# Side-chain changes in a nanobody against IalB

The target is the invasion associated locus B (IalB) protein from Rhodobacterales.

Target sequence: MKHLVIGLVWVALSGNWAEAQVSEWGTSGDWHVRIDAAVGNGCYIEKDFESGIRLAFGYLPDLEGGFISAFSADWLERPLDETGNVKFFTSEEKFAGEVEMMVRDGMPGGRAFFNNPAFALEIAKRRSLRVLGPEGGEFEVDLTGSARAIAEMERCQAAQG

Starting nanobody, numbered sequentially: QVQLQESGGGLVQAGGSLRLSCAASERTFKISIMGWFRQAPGREREFLAQIFLNDDDTYYAESVKDRTTISRDNAKNTVYLEMNNLNADDTGIYFCAALPVGRIAGPDEFDYWGQGTQVTVSS

Predicted complex (target, then binder):
């Protein structure tokens, strides 16, 4: 009779571990380098700013693209899976597009998908990034240390396959 | 397939205005953004303006924002570019471009492009 073993297997299989699909690769200064198994082991850099914004840049290998994402507990929740218009500004680039509205780790925000991940990573290496979101929401962040963090993220991505 | 057709190009006097149209055929994908670019001979293609088709929000290149308007006709898949106070530096081929729903692109990464229409500004 499979008394205790069956019970343990049922408990282990019933859980949703979507949050456990992100693992730590390492750090570079204030930047984390992490791996998201849910998108094909995409490596990315992530930083929590004093303003309360969590910003990330990286790869989405399953979609053959890259991303920029931003989240904050101070932002209003929006309907999931809606898109919103955003504008991005650096000293070198001005561009716009739709982002997928999301909630991650209890924080509202969005993710911008890029067909060419190299472009998203060049944005990440700028000195600063200003973002104008839906309904006039706006933030600007200092990207100091990001170029070194991207170099570590590239090592991370090379190790994934 | 999305096909984009520009019209309204030609010869314009310096100080004058242009009004270009771009008609889009929606055969394969829903389009979220349409934009206008231009290219002078021997130079890189330059972003001018874009419009979000879901809410008519707009974005302009800094170099032309004071004299440029992008707009559209909601009843038609047609986008317009107006540019005033033209000068010789505005001579070039003007392109319409389109981006599918759910994507962001840098200036050179739009998915669909028209064949272009020549605008020549005479002094």

Every structure here, and every gain, loss or tie in binding, is computed rather than measured.

## Trial 1: G106→P

Of the parent and the G106→P variant, the better predicted binder is the parent. G106, in CDR3, only grazes target F119. Proline restricts the backbone, which this loop may not accommodate, but the variant has no reliable pose to inspect.

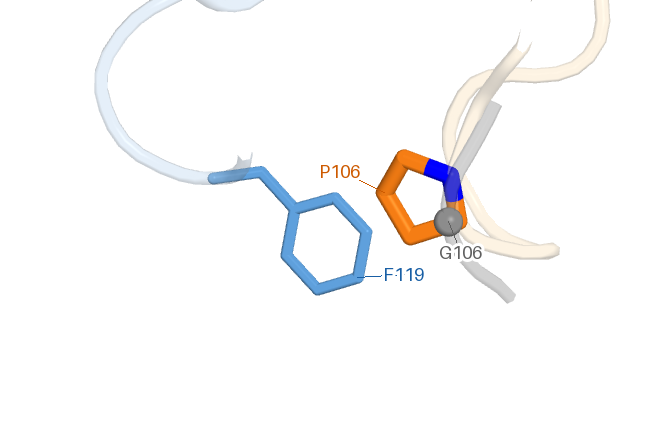
G106→P near target F119, with the old side chain gray, the new one orange and target residues blue. These views use one predicted model apiece and draw its polar contacts as dashes; a bond that most other predictions lack is treated as absent in the text.

## Trial 2: I33→L

In the model, I33→L leaves the binder about as sticky as before. In CDR1, I33 rests on target G97, whereas leucine only brushes A96 and G97. Binder F52 also leaves target E98. These small losses seem to matter little, and the parent stays.

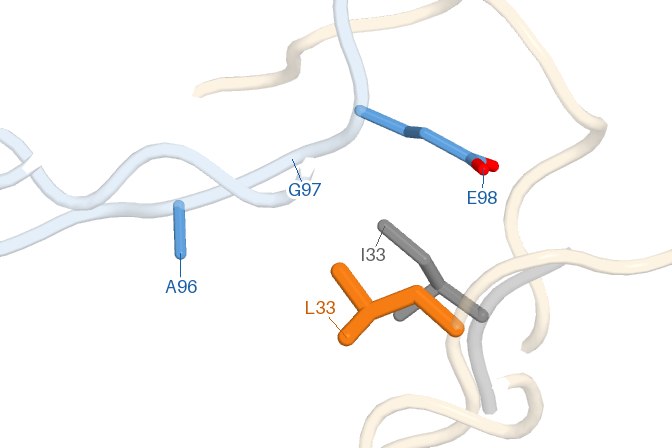
I33→L beside target A96, G97 and E98.

## Trial 3: I33→L and P107→F

The bottom line on this pair is improved predicted binding, and both mutations carry forward. L33 shifts from target G97 to A96. In CDR3, P107 lay against target F119; F107 instead packs on K94 and F95 and forms a backbone hydrogen bond with K94. Binder Y59 releases K94, and F52 releases E98. Since I33→L alone was neutral, the gain probably involves the new ring, which suits a surface of aromatic and lysine carbons.

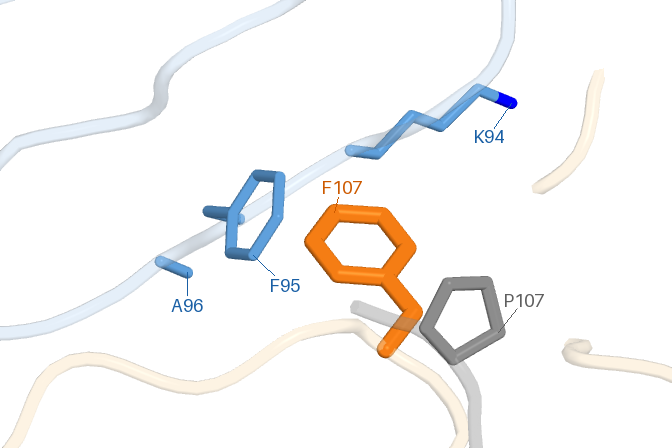
P107→F near target K94, F95 and A96, with the old binder overlaid on the new pose.

## Trial 4: S32→Y

S32→Y raises the flag of a large predicted affinity loss, so serine stays. This CDR1 residue sits against target E98. The variant cannot be placed confidently, though a broad, rigid ring may fit poorly here.

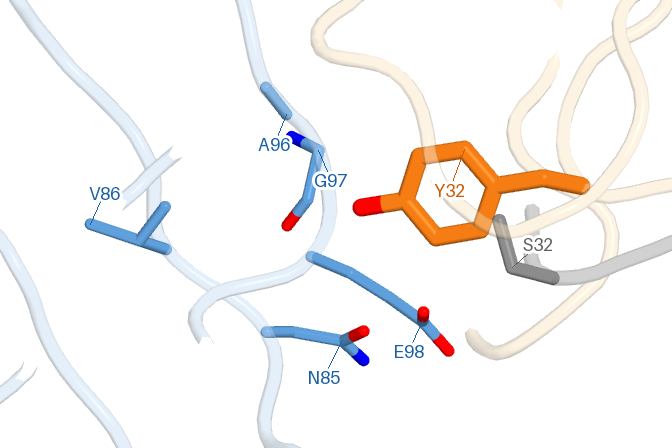
S32→Y near target N85, V86, A96, G97 and E98.

## Trial 5: L33→V

Between the parent and L33→V, the prediction strongly favors the parent. L33 leans on target A96, and valine yields no dependable pose. The shorter side chain may fail to reach the target's strand.

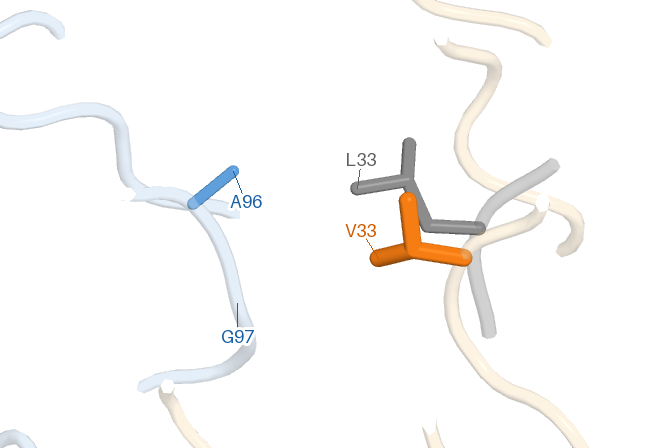
L33→V beside target A96 and G97.

## Trial 6: L33→M

As modelled, L33→M makes the binder less sticky, and leucine remains. Methionine is long enough to replace leucine against target A96, yet its pose is also uncertain. Position 33 may need a particular branched shape as well as reach.

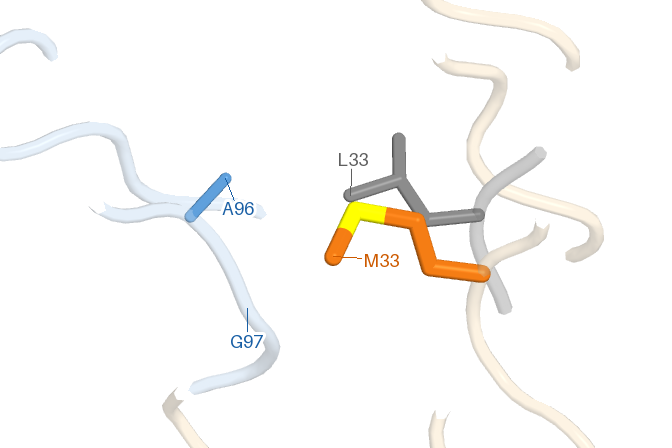
L33→M beside target A96 and G97.

## Trial 7: I104→W

The verdict on I104→W is much poorer predicted binding, and it is dropped. In CDR3, I104 nestles among target F88, F95, A96, G97, E98, A112 and F114. No trustworthy pose emerges for tryptophan, which is probably too bulky for this largely hydrophobic pocket.

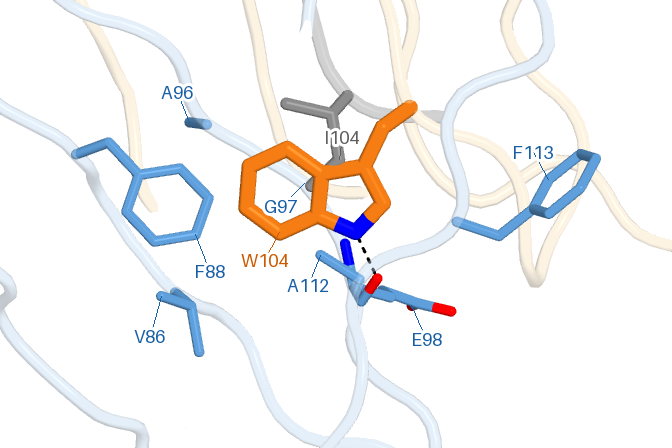
I104→W among target V86, F88, A96, G97, E98, A112 and F113.

## Trial 8: G106→P

G106→P now signals a large predicted affinity gain and joins the parent. Glycine scarcely meets target K94 and F95, while proline packs on F95 and N116. Binder I104 trades F95 for F119 and gains a backbone hydrogen bond with target F113, which binder R103 now touches.

This same mutation was unfavorable in trial 1, before L33 and F107 arrived. Proline plausibly stiffens a loop shape that the new neighbor makes useful: a mutation's value depends on its background.

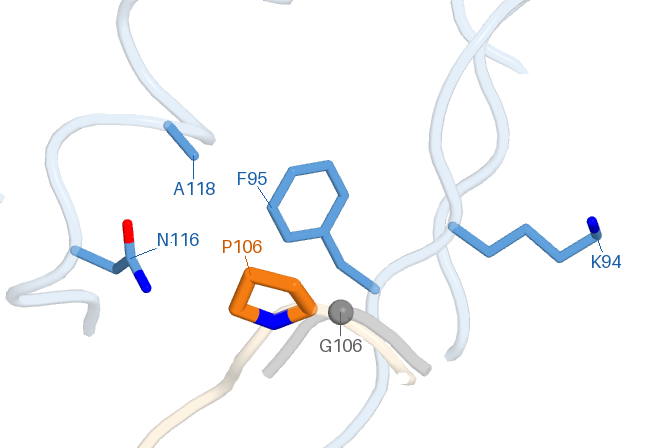
G106→P near target K94, F95, N116 and A118.

## Trial 9: E109→S

Of the parent and E109→S, neither is the clearly better predicted binder, so glutamate stays. In CDR3, E109 hydrogen-bonds to target N116, which serine hardly reaches. The bond seems to add little, perhaps because water can replace it.

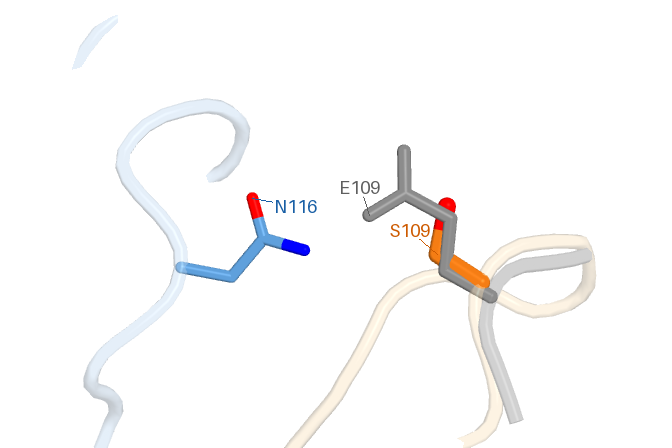
E109→S beside target N116.

## Trial 10: F52→Y and I104→V

Together, these mutations render the binder stickier in the model, and both are kept. In CDR2, Y52 retains phenylalanine's packing on target N85 and G97 and adds hydrogen bonds to the backbone of V86 and G97, a natural role for a hydroxyl. V104 stays in its pocket, regaining F95 and leaving F119 to binder P106. Binder R103 moves from F113 to N115, and E109 loses its bond to N116. Neither mutation is tested alone, so the credit cannot be divided.

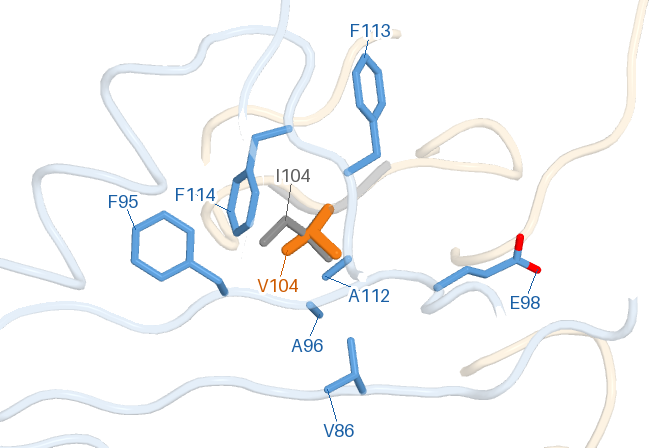
I104→V among target V86, F95, A96, E98, A112, F113 and F114.

## Trial 11: S32→R

The upshot of S32→R is improved predicted binding, and arginine enters the parent. Serine merely rested on target E98. Arginine keeps that contact, adds a salt bridge to E98, and hydrogen-bonds to T83, N85 and the G84 backbone, although binder V101 loses touch with E98. Unlike tyrosine, it offers a flexible stem and a positive tip with several donors, which likely suits this polar patch.

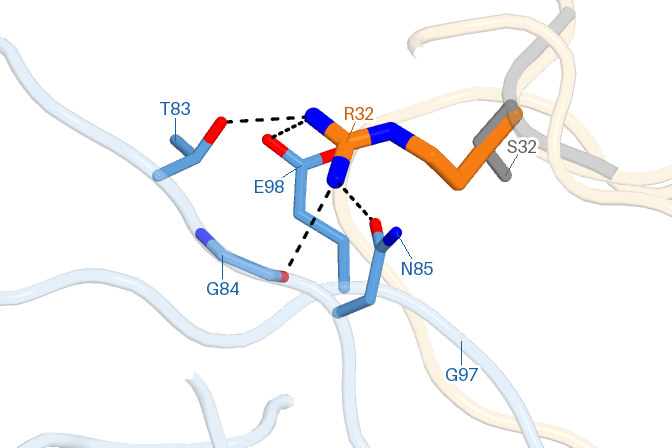
S32→R near target T83, G84, N85, G97 and E98.

## Trial 12: D57→T and G102→A

This pair is flagged for a large predicted affinity loss and is discarded. In the parent, D57 of CDR2 forms a salt bridge with target K87, and the backbone of G102 in CDR3 hydrogen-bonds to E98. Threonine removes the charge, and alanine may crowd the loop. The variant has no credible pose, and either change could be responsible.

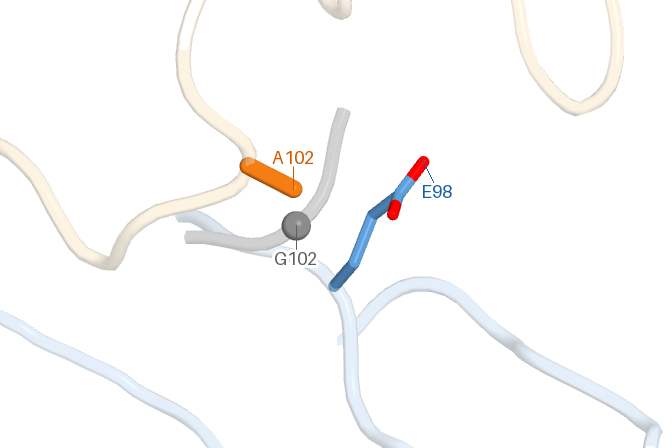
G102→A beside target E98.

## Trial 13: R32→K and L33→W

Of the parent and this double mutant, the parent is expected to bind far better. K32 preserves the salt bridge to target E98 but loses the hydrogen bonds to T83, G84 and N85. W33 spreads over N85, A96 and G97, where leucine now touches only G97. Binder Y52 shifts toward G84 and E98, giving up its bonds to the V86 and G97 backbone. Extra packing apparently cannot repay the disrupted network, though the mutations' effects are not separable.

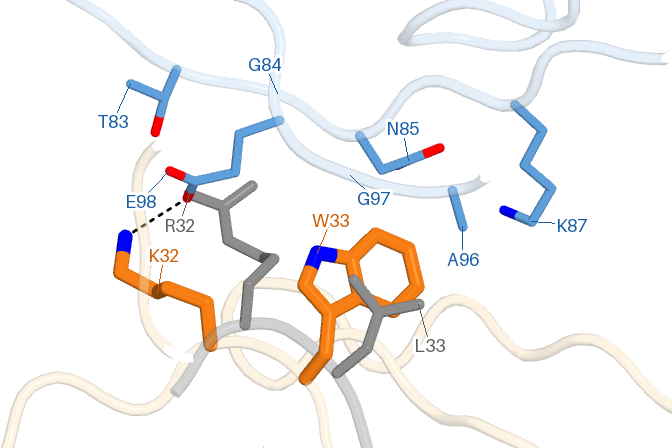
R32→K and L33→W near target T83, G84, N85, K87, A96, G97 and E98.

## Trial 14: L99→D and F107→L

These mutations leave the modelled binder far less sticky, with no convincing pose, and neither is kept. In CDR3, L99 lightly touches target A96 and G97, while F107 covers K94, F95 and A96. Aspartate may bring charge into nonpolar surroundings, and leucine lacks the flat ring; either could hurt.

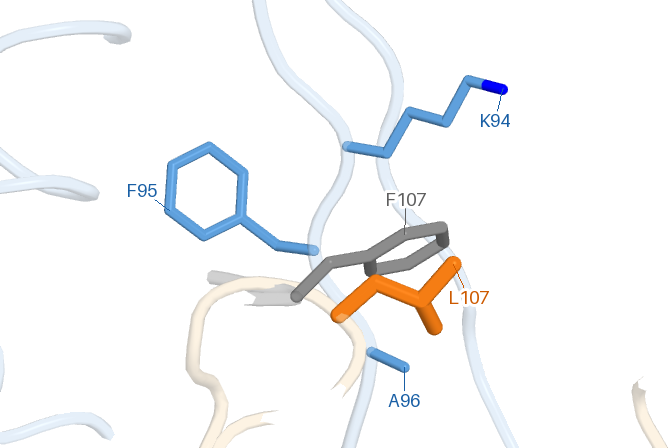
F107→L near target K94, F95 and A96.

## Trial 15: F107→Y

The result for F107→Y is poorer predicted binding, so phenylalanine stays. Tyrosine retains the packing and backbone bond with target K94 but loses F95 and A96, and binder Y59 comes off K87. The hydroxyl may keep the ring from settling onto this nonpolar surface.

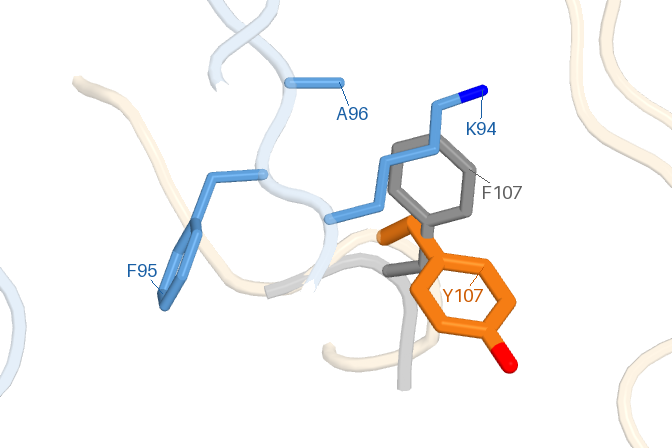
F107→Y near target K94, F95 and A96.

## Trial 16: R103→K and F107→G

The flag here is a large predicted affinity loss, and the parent stands. In CDR3, K103 keeps arginine's backbone bond with target E98 and adds packing on F113 and N115. G107 barely reaches K94, losing the ring's packing and the backbone bond. Binder Q50 gains a hydrogen bond to K94, while R32 loses its bond to G84. The missing ring is a plausible cause, though it is not isolated.

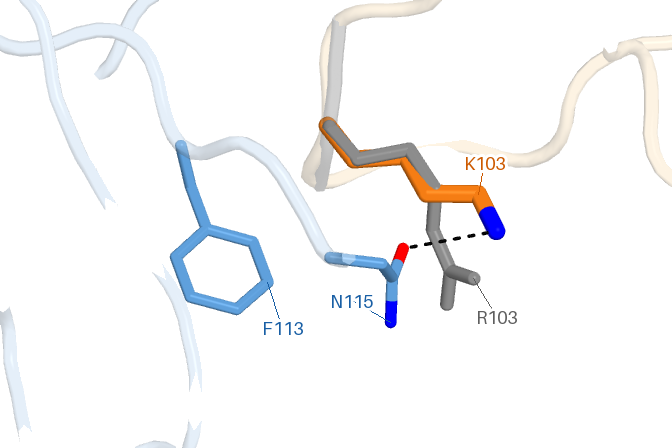
R103→K near target F113 and N115.

## The resulting design

The best design comes from trial 11 and carries S32→R, I33→L, F52→Y, I104→V, G106→P and P107→F. Its interface is confidently modelled, and it is predicted to bind far better than the starting nanobody.

Final sequence: QVQLQESGGGLVQAGGSLRLSCAASERTFKIRLMGWFRQAPGREREFLAQIYLNDDDTYYAESVKDRTTISRDNAKNTVYLEMNNLNADDTGIYFCAALPVGRVAPFDEFDYWGQGTQVTVSS

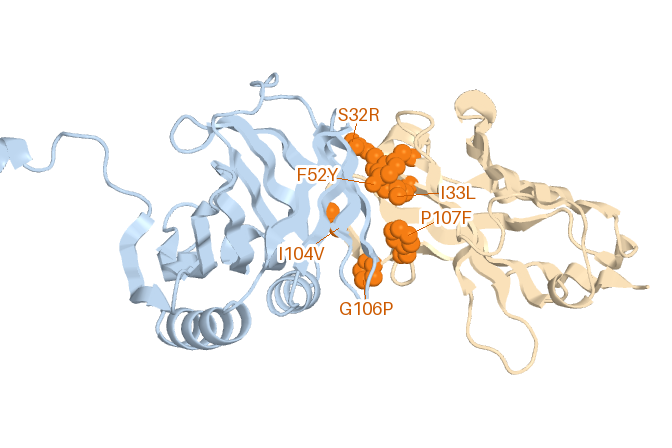
The whole final complex, with the target pale blue, the binder pale orange and the changed side chains as orange spheres.

## What this target wants

The predictions favor a CDR3 that runs along the target's K94–E98 strand, with backbone hydrogen bonds from binder positions 102, 103, 105 and 107. Position 104 suits a modest branched side chain, valine or isoleucine, in the pocket lined by target F88, F95 and F114. Phenylalanine at 107 covers target K94–A96, and in that setting proline is favored at 106.

On the polar side, the favored binder has arginine at 32 to link target E98 with T83–N85, leucine at 33, and tyrosine at 52 to bond with the target backbone. It retains N54 and D55 against target N85, and D57 opposite K87. Binder position 109 tolerates serine.

The predictions argue against tyrosine at 32 or 107, valine or methionine at 33, and tryptophan at 104. Shrinking 107 and removing the charge at 57 also look risky, though those changes were tried only alongside others.